The site on this target, an anti-sigma factor antagonist from Bacteroidota, poses a problem of mixed chemistry. Its helices present leucine, isoleucine and valine side chains alongside polar amides, while the adjoining loops add a tyrosine and basic residues. A binder must cover the nonpolar surface without stranding polar groups away from water or a hydrogen-bonding partner. All structures and changes in binding described here are computational predictions, and none is an experimental observation.

The target sequence is: MTETDRPMFDLAVSNGPNWKVFHLKGRLMDQQQADRLMGTLDNELTGDHNTVVLDMGELQYMNSTGLNILINVLTKTRNAGGDTLIAAVSHSVRQLFVVTKLDTVFTITPTVDEAVAKLSA

The starting binder, a nanobody of 121 residues, is: QVQLVESGGGLVQAGDSLRLSCAASGLTLSDNVVGWFRQAPGREREFVASIVGGGFTIYGTDSVKGRFAISRDNAKNTMYLQMNSLKPEDTAVYYCAAFEFGDDDDKYKYWGQGTQVTVSS

A model of the two together, with the target as the first chain:
Amino acid sequence: MTETDRPMFDLAVSNGPNWKVFHLKGRLMDQQQADRLMGTLDNELTGDHNTVVLDMGELQYMNSTGLNILINVLTKTRNAGGDTLIAAVSHSVRQLFVVTKLDTVFTITPTVDEAVAKLSA
Amino acid sequence: QVQLVESGGGLVQAGDSLRLSCAASGLTLSDNVVGWFRQAPGREREFVASIVGGGFTIYGTDSVKGRFAISRDNAKNTMYLQMNSLKPEDTAVYYCAAFEFGDDDDKYKYWGQGTQVTVSS
């Protein structure tokens, strides 16, 4: 639960030494929300910060539009020489990755700390 | 009510091509995760390919990748599987299937009746 019945999509950014953490919250369902995420990526992606960890711990739901934008994020980070890691995905959201076999495409970790550990090694 | 209807199967020789079609009604393919599965006699059902979001494709095994191509025609609400360089081991009943967003199940919900593909050596 969030404090509201139908929380909108929200996004916060944390910095690492050579990566960014995008904290996704609420529901990622429509093109306007997808455009906000991609716009944030365009602003945050630099030569020194070309890897993104998507913290999905507070993302309660996404649909096919949401999956598509995550694929676009992955593509853009890999084209920049980096990567996109998925962290803290809920059971229900993880089922979307499993059903689509996108769990074979993304690096998925149980926690943000584990994703960051992979990048710090 | 949701219906998925496969067509395009048949008997062919090794090295030939076939194109399978999956016409959908009661469900918009572009709003859902859709894919192809196959089942050979005495074997478990096997994932072949899926298409998600705006057209991102995933393939099940290396032996399928590069020979098979999944596609979707949104105007016709129809999914295709182009199968090239067919081998006897591709012999199976081919099913189209759809996973509806909003489900908390880890399985595809809607299935067609299947179309037989037989590849003789």

Residues are numbered sequentially along each chain, without an antibody numbering scheme. In the starting model, the binder's CDR2 lays Val52 and Phe56 against target Ile71, with Phe56 and Ile58 meeting target Leu102. Ile58 and framework Phe47 flank target Lys101, and Val33 of CDR1 rests on target Thr100. In CDR3, Phe99, Phe101, Asp106 and Tyr108 engage the target's Asn63, Ser64, Leu67, Gln95, Leu96 and Val99 between them. Each step alters the working design, meaning the best design so far, and is compared with it.

Step 1 is F99L, and the predicted call is better. The CDR3 phenylalanine lies against target Leu96 and Val99, whereas the leucine keeps only Val99. A lost contact does not explain a gain, but a smaller, more flexible nonpolar side chain may sit more comfortably beside this helix. F99L enters the working design.

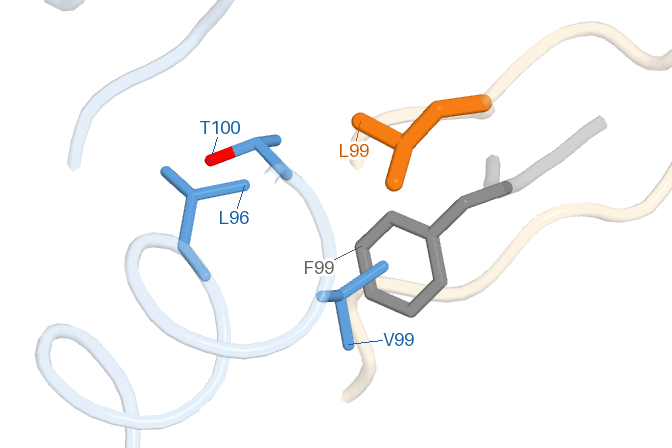
F99L is shown with target Leu96, Val99 and Thr100; in the close-ups, the old side chain is gray, the new one orange and the target's residues blue. Each close-up shows one of several predicted models, with close polar atoms joined by dashes; some don't hold up in repeat predictions, and the text doesn't count them.

In step 2, if G54N and I58Y are engineered into the binder, the target is predicted to find it a far looser partner. Both positions lie in CDR2, where Gly54 only grazes target Asn68 and Ile58 sits against target Lys101 and Leu102. The variant cannot be placed reliably on the target, so its new contacts are unknown. This step alone cannot divide the loss between the substitutions, and neither is kept.

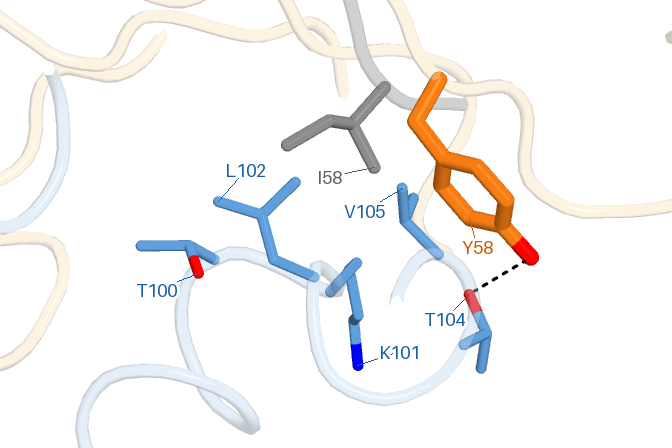
I58Y is shown with target Thr100, Lys101, Leu102, Thr104 and Val105.

Step 3 introduces F101K, which in the prediction underperforms the working design. The binder's Phe101 spans target Asn63, Ser64, Leu67 and Leu96, linking separate stretches of the target chain. With lysine, the binding geometry becomes uncertain. A charged amine is costly to remove from water, and the slender chain carrying it is presumably a poor replacement for a ring beside these leucines. Phenylalanine stays.

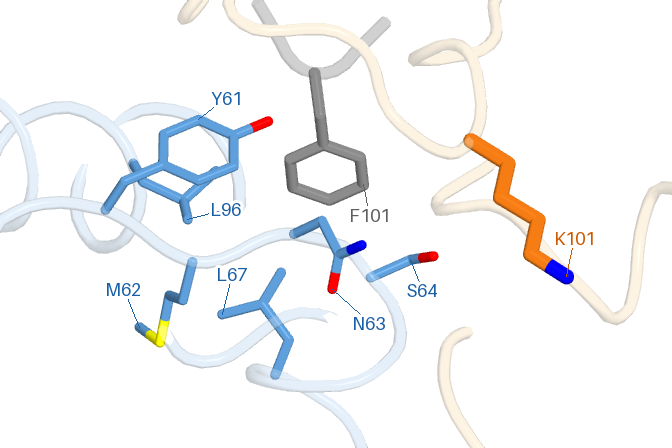
F101K is shown with target Tyr61, Met62, Asn63, Ser64, Leu67 and Leu96, the variant laid onto the earlier design's pose.

Step 4 checks I58Y alone in silico, and it looks like a major downgrade. The isoleucine's contacts with target Lys101 and Leu102 again give way to a complex with no dependable arrangement. I58Y is therefore sufficient for a loss like that in step 2, which leaves the effect of G54N unknown. The long, rigid phenol may not fit the space that isoleucine occupies, and it is rejected.

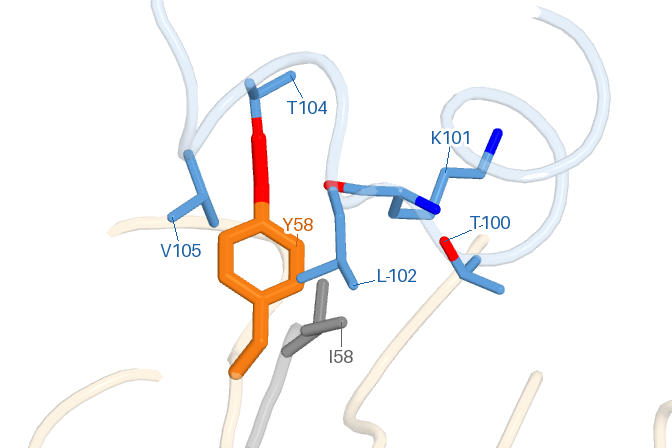
I58Y is shown on its own, with target Thr100, Lys101, Leu102, Thr104 and Val105.

Per the model, I58N in step 5 probably impairs recognition of the target severely. Once more, no trustworthy placement emerges. Asparagine is close to isoleucine in size, so excess bulk cannot account for both replacements. Taken together, they suggest that target Leu102 and the hydrocarbon stem of target Lys101 suit a compact, wholly nonpolar neighbor. Ile58 remains in the binder.

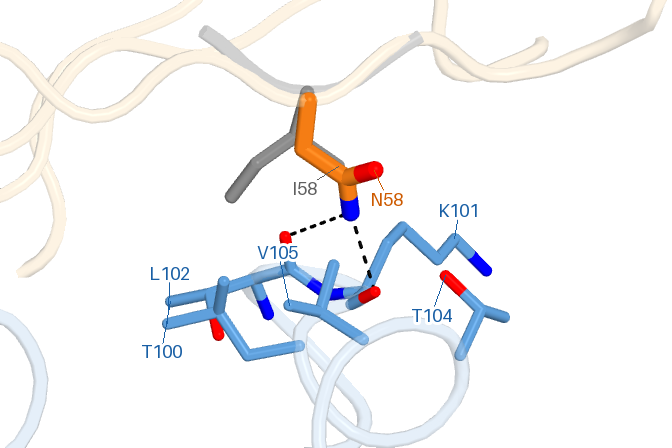
I58N is shown with target Thr100, Lys101, Leu102, Thr104 and Val105.

For G54E in step 6, the computed call is better. The CDR2 glycine brushes target Asn68, and the glutamate makes a similarly faint contact with target Asn72. Such marginal contacts do not explain the improvement, although a polar side chain is chemically reasonable at an edge lined with amides. The working design now carries G54E and F99L.

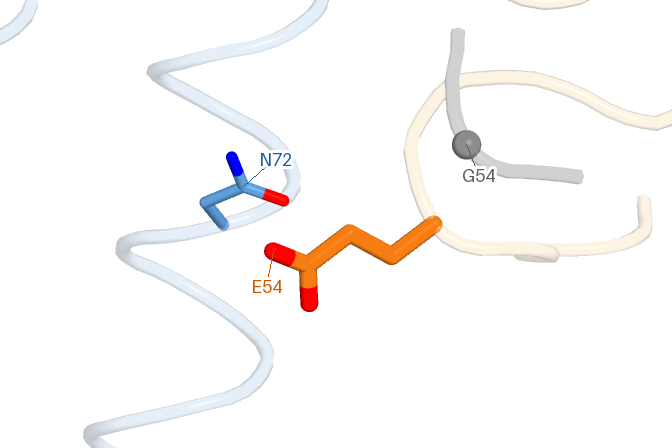
G54E is shown with target Asn72.

If L99I is built into this binder, as in step 7, the target is expected to find it a looser partner. Both isomers touch target Val99, so the contacts do not distinguish them. Isoleucine branches closer to the backbone, which may restrict the CDR3 conformation or present its methyl groups less favorably. Leu99 is retained.

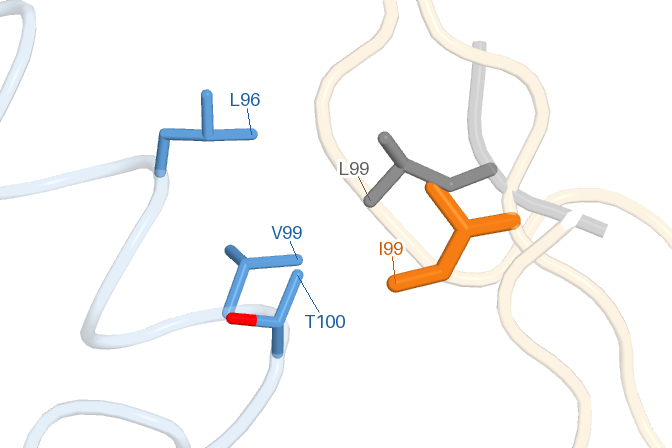
L99I is shown with target Leu96, Val99 and Thr100.

Step 8 combines L99W and F101L, a set predicted to fall far short of the working design. It enlarges the side chain facing target Val99 and removes the ring that covers target Asn63, Ser64, Leu67 and Leu96. The model finds no convincing way to seat the variant. Crowding by tryptophan and poorer coverage by leucine are both plausible, but neither substitution is isolated, and both are dropped.

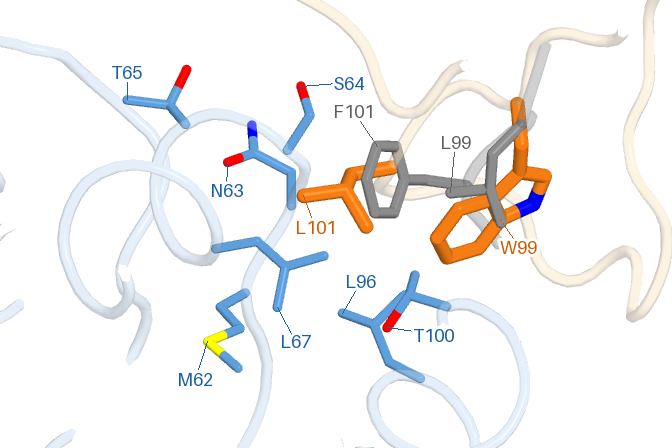
F101L and L99W are shown with target Met62, Asn63, Ser64, Thr65, Leu67, Leu96 and Thr100, the variant laid onto the earlier design's pose.

Checked in silico in step 9, F101Y looks like a downgrade. The tyrosine keeps target Asn63 and reaches target Met29, but gives up Ser64, Leu67 and Leu96. Elsewhere, the backbone of binder Gly53 gains a hydrogen bond to target Asn68, while binder Leu99 leaves target Val99. These changes suggest a shifted binding pose, possibly because the added hydroxyl is poorly accommodated where the phenylalanine sits. The working design is unchanged.

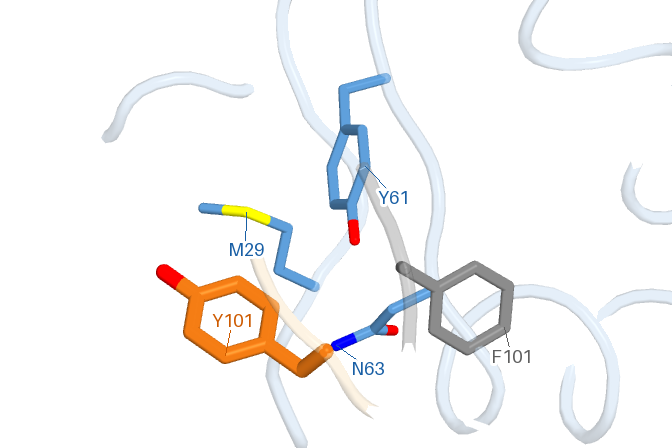
F101Y is shown with target Met29, Tyr61 and Asn63, the old binder laid onto the new pose.

According to the model, D105E in step 10 probably enhances recognition of the target. Neither the aspartate nor the glutamate at this CDR3 position makes a persistent target contact, so the interface offers no direct explanation. The substitution preserves the charge and adds a methylene group, which might alter the conformations available to this acidic loop. D105E joins G54E and F99L.

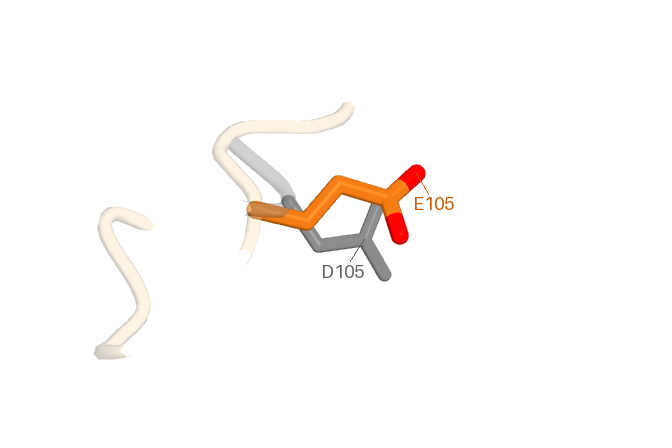
D105E is shown, with no target residue close enough to be drawn.

Step 11 applies F101Y to the design that now contains Glu105, and the predicted call is far worse. Here the tyrosine holds target Asn63 and Leu96 but loses Ser64 and Leu67. The details differ from step 9, yet both models show the phenol covering less of the original patch than phenylalanine does. The substitution is again discarded.

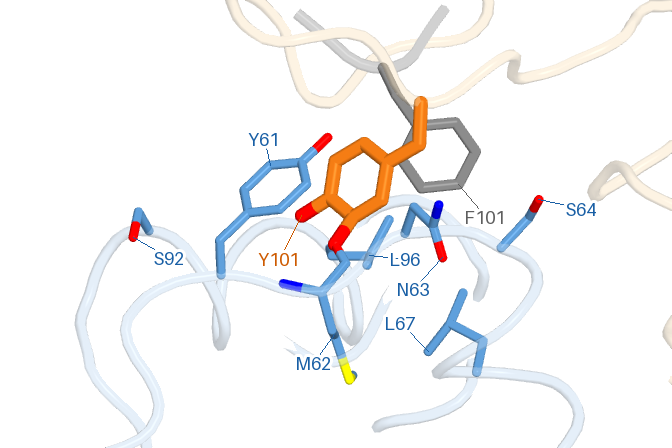
F101Y is shown with target Tyr61, Met62, Asn63, Ser64, Leu67, Ser92 and Leu96.

With L99Y engineered into the binder in step 12, the target is predicted to find it a looser partner. Tyrosine touches target Leu96 as well as Val99, as the original phenylalanine did. Meanwhile binder Asp106, which by this stage rests against target Leu96, loses that contact. Both rings tested singly at binder position 99 fare worse than leucine, suggesting that the extra reach does not repay the bulk. Leucine stays.

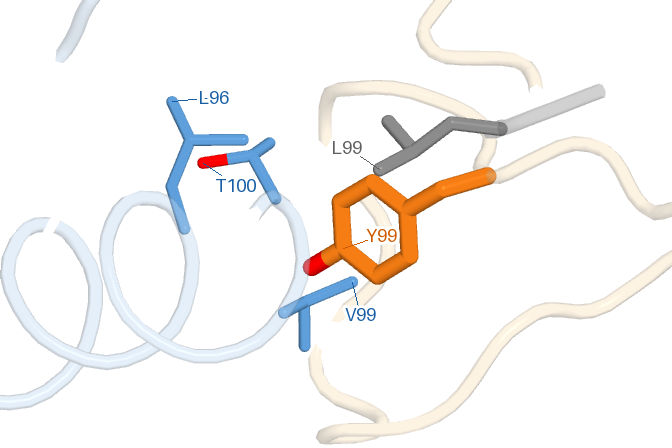
L99Y is shown with target Leu96, Val99 and Thr100.

Step 13 makes D106G, whose computed standing is below that of the working design. The CDR3 aspartate lies against target Leu96, whereas glycine only skims target Val99. A carboxylate is no natural partner for leucine, but removing the whole side chain gives up surface contact and may make the loop more costly to order. The glycine is not carried forward.

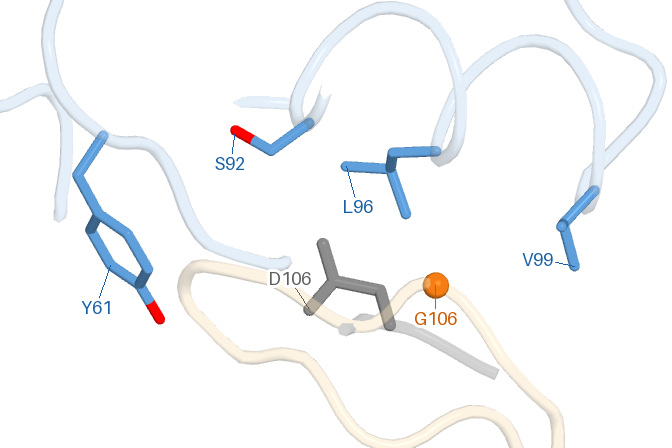
D106G is shown with target Tyr61, Ser92, Leu96 and Val99.

Step 14 checks D103E and D106S together in silico, and they look like a major upgrade. Binder Asp103 has no lasting target contact, but Glu103 forms a salt bridge with target Arg27, lies against Tyr61 and makes a backbone hydrogen bond with Ser92. Binder Ser106 trades the aspartate's Leu96 contact for a backbone hydrogen bond with target Gln95, and binder Glu105 now also meets Gln95.

The longer glutamate plausibly brings its charge within reach of the arginine, while serine removes a charge from beside a nonpolar patch without the flexibility of glycine. Neither substitution is tested alone, so the gain belongs to the pair. Both enter the working design.

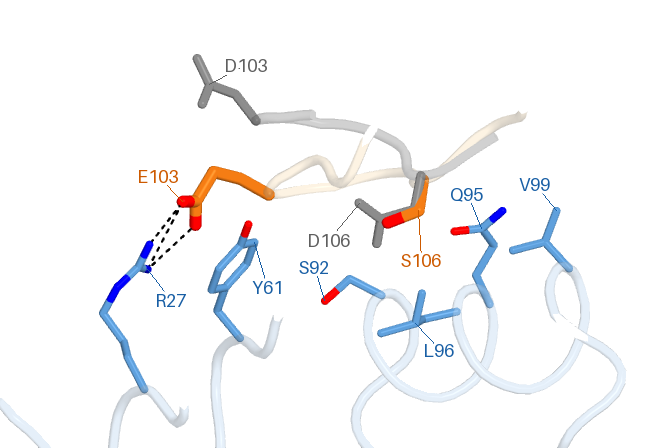
D106S and D103E are shown with target Arg27, Tyr61, Ser92, Gln95, Leu96 and Val99.

Per the model, F101Y in step 15 probably impairs recognition by the design with this revised CDR3. This time tyrosine preserves the contacts with target Asn63, Ser64, Leu67 and Leu96, so lost contacts cannot be the general explanation. A cost of fitting the hydroxyl or removing it from water would be consistent with the tyrosine results in every background. Phe101 is kept.

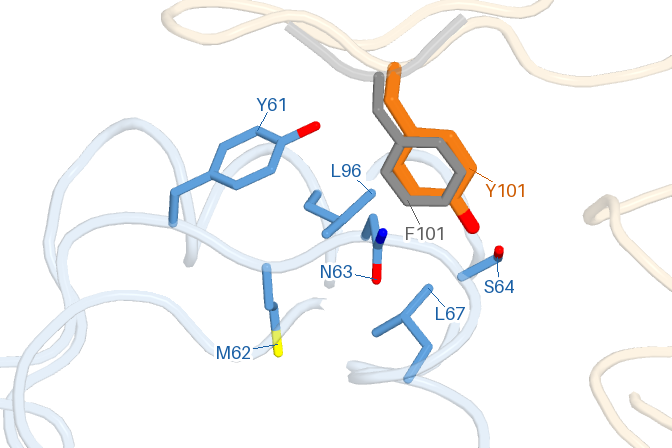
F101Y is shown with target Tyr61, Met62, Asn63, Ser64, Leu67 and Leu96.

For F101G in step 16, the modelled call is far worse. Glycine retains only glancing contact with target Tyr61 and Asn63. In the binder's CDR1, Val33 now meets target Ser64 and Leu67, and Ser30 gains a backbone hydrogen bond with target Asn68. However, the backbone hydrogen bonds from binder Asp31 to target Ser64 and from binder Glu54 to target Asn68 disappear, as does the contact of binder Leu99 with target Val99. The binder appears to resettle around the vacancy without making up for the missing ring, and the variant is set aside.

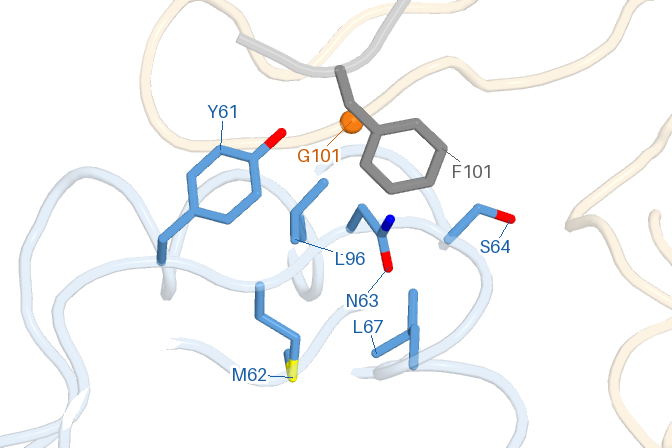
F101G is shown with target Tyr61, Met62, Asn63, Ser64, Leu67 and Leu96.

If F101I and G102S are both introduced, as in step 17, the target is expected to find the binder an essentially unchanged partner. Isoleucine keeps target Asn63, Ser64 and Leu96, and exchanges Leu67 for Tyr61. Binder Ser102, like the glycine before it, only brushes target Tyr61, while binder Glu54 gains a hydrogen bond to target Asn68. An aromatic ring is thus not indispensable in this context, although the serine may compensate for some loss. The pair offers no clear advantage and is not adopted.

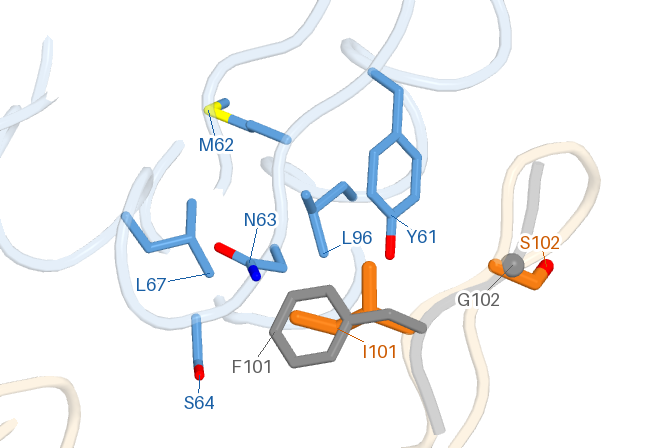
F101I and G102S are shown with target Tyr61, Met62, Asn63, Ser64, Leu67 and Leu96.

The best design overall is the one from step 14, carrying G54E, F99L, D103E, D105E and D106S. It is predicted to bind far better than the starting nanobody, and its interface is modelled with confidence.

Its sequence is: QVQLVESGGGLVQAGDSLRLSCAASGLTLSDNVVGWFRQAPGREREFVASIVGEGFTIYGTDSVKGRFAISRDNAKNTMYLQMNSLKPEDTAVYYCAALEFGEDESKYKYWGQGTQVTVSS

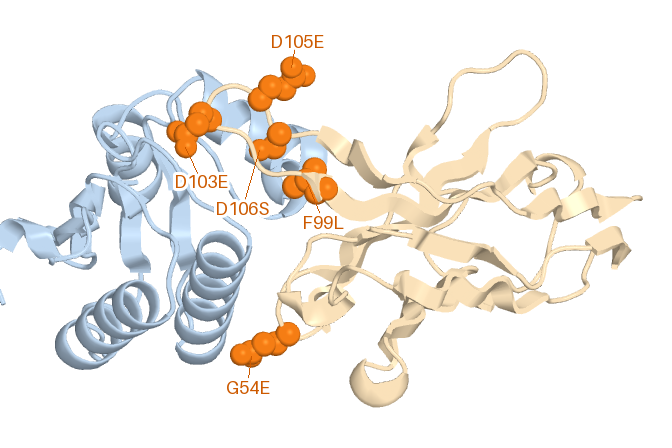
The whole final complex is shown with the target in pale blue, the binder in pale orange and the side chains that differ from the start as orange spheres.

For this target, the predictions favor a closely fitted nonpolar core. Binder position 58 prefers isoleucine against target Lys101 and Leu102. Position 101 needs a substantial nonpolar side chain over target Asn63, Ser64, Leu67 and Leu96: phenylalanine serves, and isoleucine matches it when accompanied by G102S. Position 99 does best with leucine against target Val99. Binder Val33, Phe47, Val52, Phe56 and Tyr108 complete this surface, although they are never varied.

Around that core, the predictions favor polar residues: Glu103 reaching target Arg27, in combination with Ser106 beside target Gln95, and glutamates at binder positions 54 and 105, whose benefits are less well explained. They disfavor tyrosine or asparagine at position 58, isoleucine or aromatic rings at 99, lysine, tyrosine or glycine at 101, and glycine at 106.